# A minibinder against a bacterial PIN domain-containing protein

A tryptophan on one of the target's helices stood out in the binding site, its broad indole ring offering both a nonpolar face and a hydrogen-bond donor. The target was a bacterial PIN domain-containing protein, and the binder had 90 residues and three helices. All structures and effects described here were computed, with the predicted interface as the basis for comparison; none was measured.

Target sequence: MHNETEHRVYIETTIPSFYYTLRKDLESRAMQSWTRKWWAQYADQFTLVSSLTVIEELRDGRGEKTQARIDLVENLEMLSISPRIRHITQTYIDKLIMPQDPFGDALHLAIASFHNVDALLTWNYKHIANLNKIYRIRQINQELGLPTPELATPLNYLGVDD

Starting binder: GSEEEEQEEEEDEEEEQRLFGGLVFTPETIIEFIFEAFLDKVAKVLEEGEKTGDLEEAKKKMKKVFRQFLQFMMEFYEAYLEVKEEEEEQ

Mutations always refer to the binder. Each mutant was built on and compared with the reference, the best design up to that point.

## The third helix and its surroundings

The first mutant was D40S + F72N + A79E. Binder D40 had hydrogen-bonded to target N156, F72 had rested against target W34, L155 and L158, and A79 had grazed target L26, R29 and A30. The combination was predicted to be very harmful and was dropped. E79 reached target R29, but S40 and N72 only brushed their partners, so these shorter side chains probably left gaps.

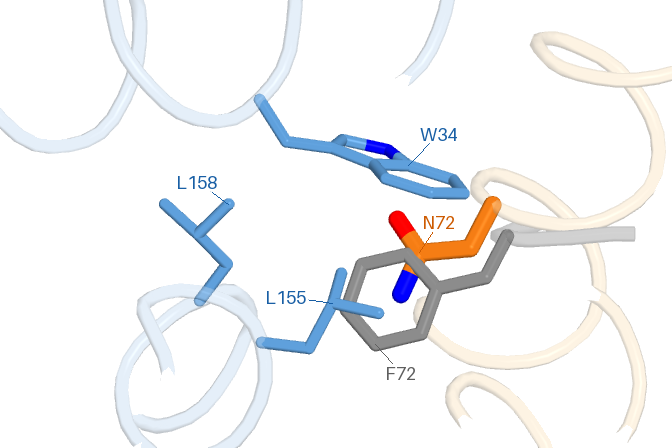
F72N beside target W34, L155 and L158, with the old side chain in gray, the new in orange and target residues in blue. Only one of the repeated predictions is pictured each time, with dashes for its possible hydrogen bonds; the description keeps to bonds found in a majority of the models.

A79T alone replaced the same lightly engaged alanine. It was computed to be favorable and became the reference. Threonine settled against target L26 and R29, suggesting that a small branched side chain filled space that alanine had left empty.

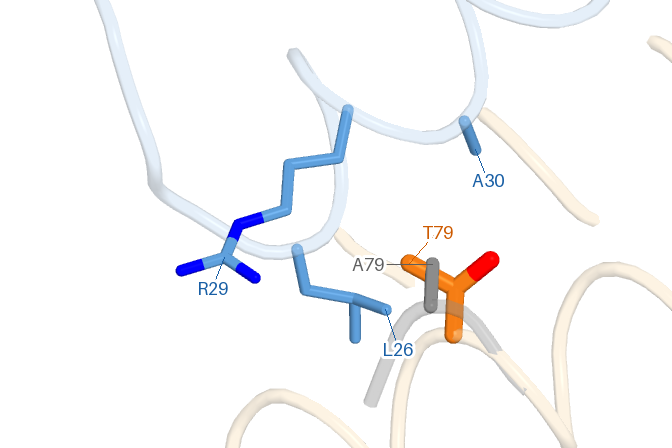
A79T with target L26, R29 and A30.

## The first helix and contacts across the site

In E16D + K44E + V83M, binder E16 had hydrogen-bonded to target T21 and L22 and paired with R23 and R69. Binder K44 had formed a salt bridge with target E150, and V83 had touched target L26 and R29. This mutant was less likely to bind, by the model, and was set aside. M83 added target D25, but D16 retained only R23, E44 left the interface, and binder K41 lost its backbone hydrogen bonds to the target. Shortening one acid and placing another near target E150 may both have contributed.

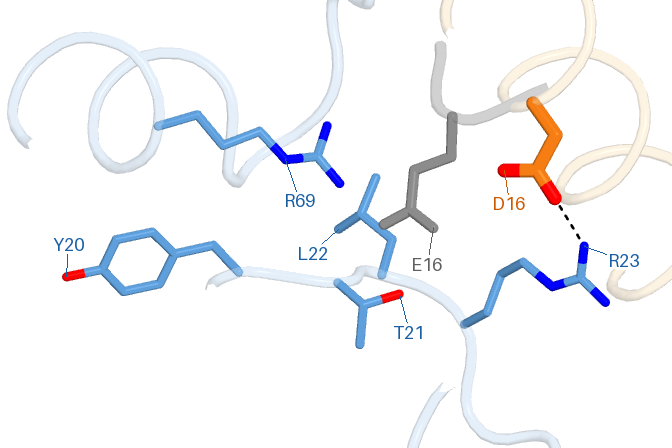
E16D with target T21, L22, R23 and R69.

E15D + E36V + F76Q altered binder residues lying against target G61, L131 and the L26/A30 patch, respectively. The prediction was strongly unfavorable, and the reference stood. D15 gained hydrogen bonds to target T66 and the R62 and G63 backbone, and V36 kept L131. Q76, however, made only glancing contact with target A30 and W34, so losing nonpolar cover there was a plausible cause.

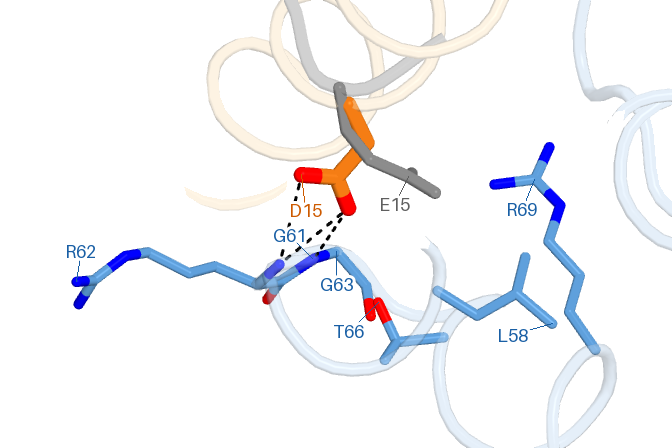
E15D with target G61, R62, G63 and T66.

E15D + E36Q + F72R revisited the binder positions facing target G61 and L131, and replaced the ring beside target W34, L155 and L158. It was predicted to be helpful, and all three mutations were carried forward. D15 formed the same hydrogen bonds as before, and Q36 stayed on target L131. R72 lay along target W34 and bonded to the backbone of L158 and G159, despite the like charge of target K37 nearby. Unlike asparagine, arginine may have been long enough to cover the ring while reaching backbone carbonyls, although its contribution was not isolated.

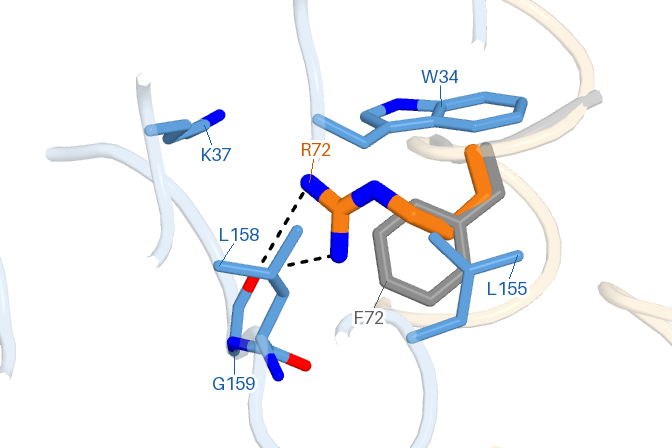
F72R with target W34, K37, L158 and G159.

E16L + F20L + F33L introduced three leucines. Binder E16 had made polar contacts with target T21, L22, R23 and R69; F20 had touched target S17, F18 and R23; and F33 had met target M31, W123, Y125 and T153. By the model, this mutant was more likely to bind, and it became the reference. L16 lay against target S17 and R23, L20 kept F18, and L33 kept W123 and Y125. Meanwhile binder D12 took up the bonds to target T21, L22 and R69, which may explain why the glutamate was dispensable.

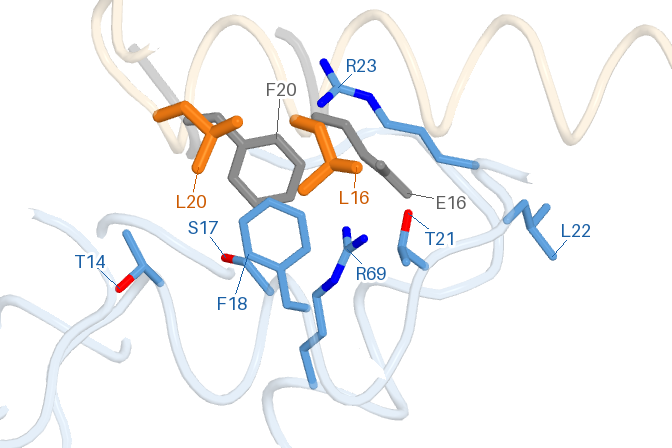
E16L and F20L with target S17, F18, T21, R23 and R69.

L16M + A37Q + E75N followed. Binder L16 had contacted target S17 and R23, A37 had sat against target L155 and N156, and E75 had hydrogen-bonded to target W34 and paired with K37. The mutations were computed to be highly unfavorable and were discarded. M16 extended to target F18 and T21, and Q37 bonded to N156 but left L155. N75 lost both polar interactions, a likely cost, though crowding at binder position 37 was also possible.

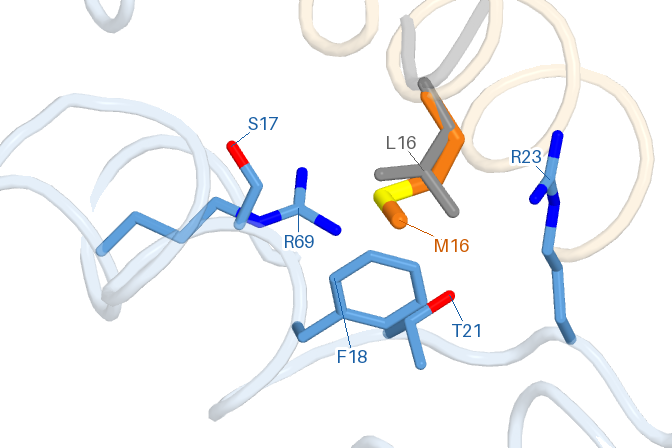
L16M with target S17, F18, T21 and R23.

## Around target R23 and R69

E13R reversed the charge of a binder residue paired with target R23. It was predicted to be harmless but brought no gain, so the reference remained. The new arginine still touched R23, suggesting that the salt bridge had mattered little.

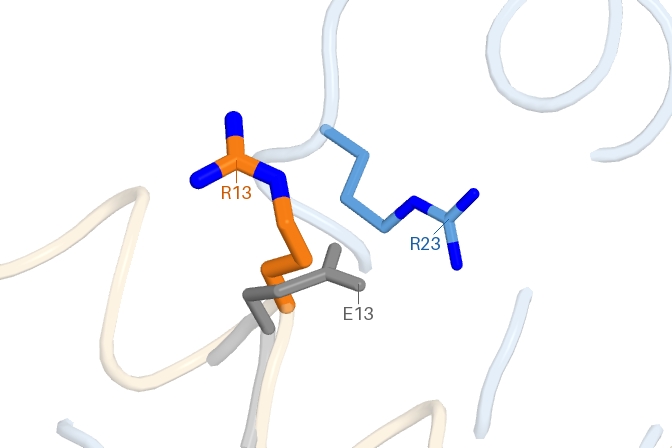
E13R with target R23.

In D12Q + Q36L + F76L, binder D12 had bonded to target T21, L22 and R69; Q36 had touched target L131 and bonded to the A129 backbone; and F76 had covered target L26, A30 and W34. The set was predicted to be harmful and was not kept. Q12 retained only contact with target L22, L36 scarcely reached L131, and L76 held only L26. The lost polar bonds offered one explanation, the reduced nonpolar cover another.

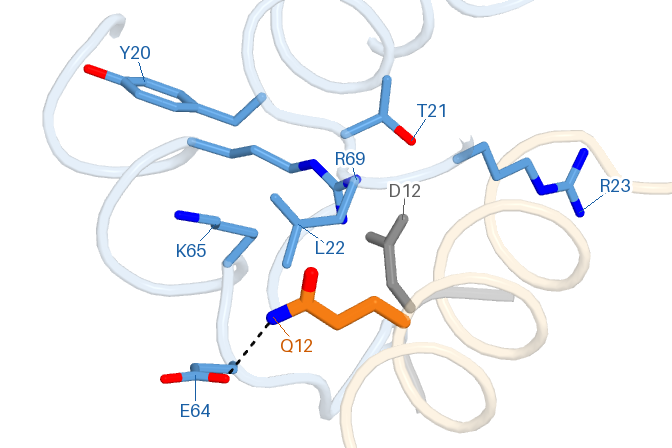
D12Q with target T21, L22, R23 and R69.

L19F + R67E + E82Q changed a binder leucine against target E57 and L58, an arginine skimming target V160, and a glutamate with no lasting partner. The model made this mutant about as likely to bind as the reference, which was retained. F19 additionally reached target T13, S17, G61 and R69, while the other two positions stayed peripheral. The wider contact gave no evident benefit.

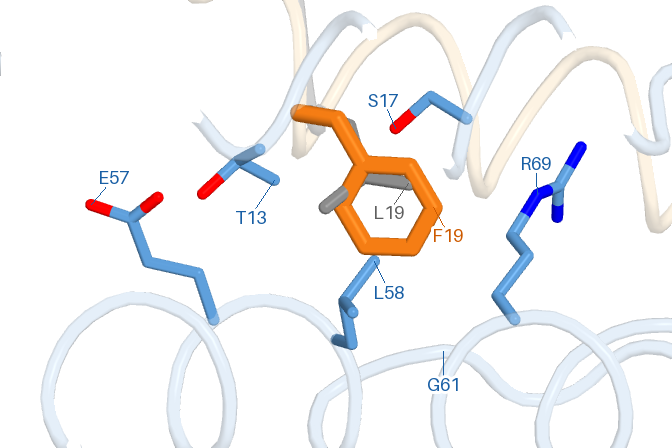
L19F with target T13, S17, E57, L58, G61 and R69.

## The L26–W34 face and the interface rim

F76L alone replaced the binder ring spanning target L26, A30 and W34. Its computed effect was neutral, and it was not adopted. Leucine touched only target L26, yet apparently sufficed. The earlier penalty of D12Q + Q36L + F76L therefore more likely arose at binder position 12 or 36.

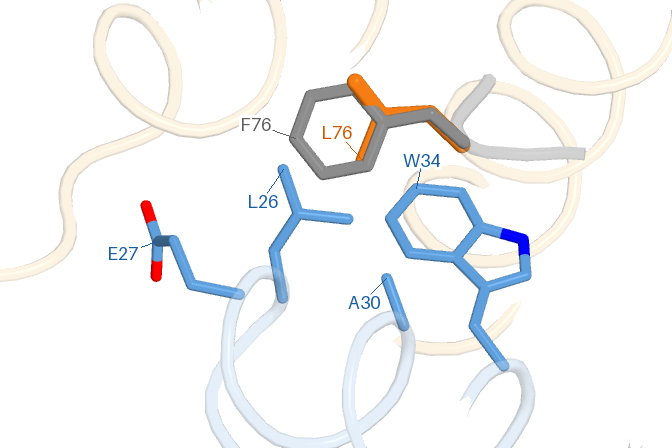
F76L with target L26, A30 and W34.

E82K reversed a binder charge that had no consistent target partner. This was predicted to be harmless, leaving the reference unchanged. Lysine found no partner either, as expected for a position outside the interface.

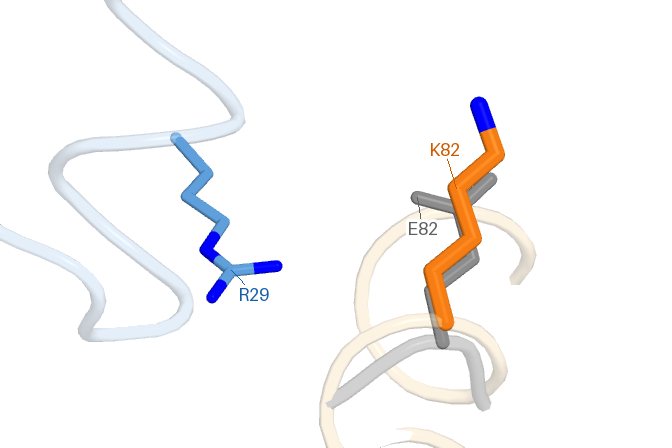
E82K with target R29.

E8N + E13Y + K44H removed three binder charges: E8 near the similarly charged target E64, E13 paired with target R23, and K44 paired with target E150. The result was computed to be neither favorable nor unfavorable, and the reference stayed. N8 and Y13 still touched their neighbors, whereas H44 hardly reached E150. These rim charges seemed dispensable, unless opposing effects had cancelled.

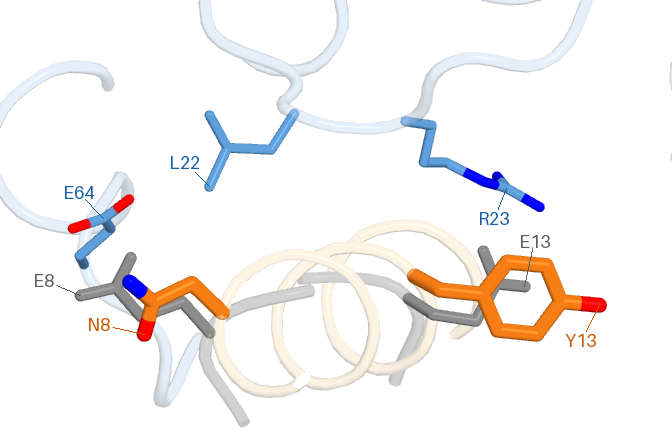
E8N and E13Y with target L22, R23 and E64.

In L16Q + K41H + Q68N, binder L16 had adjoined target S17 and R23, K41 had touched target N156 and bonded to the L158 backbone, and Q68 had rested on target G159 and V160. Predicted likelihood of binding was essentially unchanged, and none was carried forward. Q16 hydrogen-bonded to target S17, T21 and R23, H41 to the N156 backbone, and N68 to the L158 backbone. The new bonds may merely have compensated for displaced contacts and water.

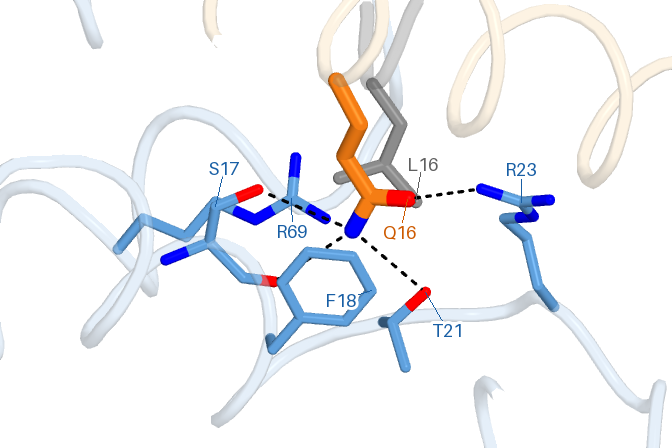
L16Q with target S17, F18, T21 and R23.

L20E + A37K + F76M replaced the binder residues against target F18, L155/N156 and L26/A30/W34, respectively. The mutant was far less likely to bind, by the model, and was rejected. E20 paired with target R23 but put a charge against F18, K37 lost L155, and M76 kept L26 and W34. Binder T29, L33 and Q36 also lost contacts, suggesting that the large lysine had displaced the second helix, though the mutations could not be separated.

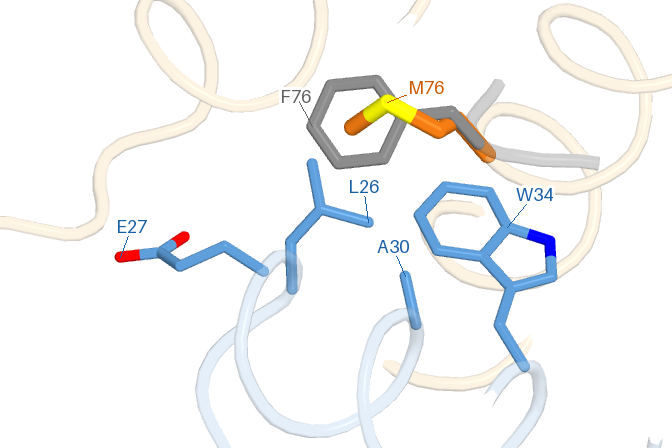
F76M with target L26, A30 and W34.

## What the target wanted from a binder

The best design carried E15D + E16L + F20L + F33L + E36Q + F72R + A79T. It was predicted to be far more favorable than the start, with a confidently modelled interface.

Final binder: GSEEEEQEEEEDEEDLQRLLGGLVFTPETIIELIFQAFLDKVAKVLEEGEKTGDLEEAKKKMKKVFRQFLQRMMEFYETYLEVKEEEEEQ

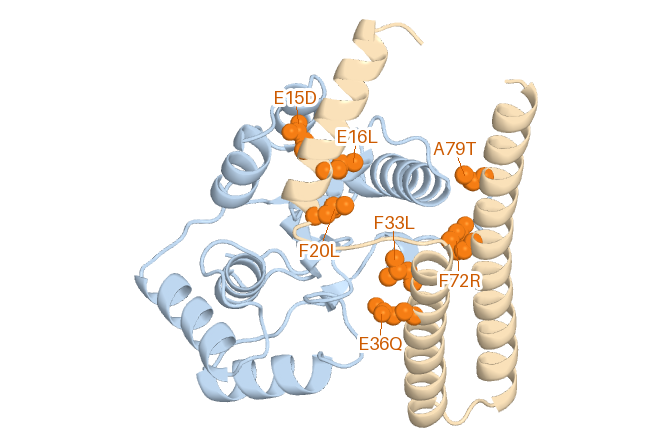
The final complex, with the target in pale blue, the binder in pale orange and side chains differing from the start as orange spheres.

The predictions favored a nonpolar center, with binder L20, F25, I30, L33 and I34 covering target F18, M31, W34, W123 and Y125. Against target L26 they favored phenylalanine or leucine at binder position 76 and threonine at 79, the only improvement traced to a single mutation.

Around that center, the preferred design placed polar groups on specific partners: binder D12 on target T21, L22 and R69; D15 on the target R62–G63 backbone and T66; Q36 on the target A129 backbone; and E75 on target W34 and K37. Binder position 72 appeared to need a long side chain covering target W34, while 16 accepted leucine or glutamine. Binder positions 13 and 82 tolerated charge reversal.

On evidence from combined mutations, the predictions argued against enlarging binder A37, placing charge at 20, shortening D40, E75 or residue 72, putting glutamine at 12 or 76, and facing target E150 with an acid. Additional contacts alone did not reliably improve predicted binding.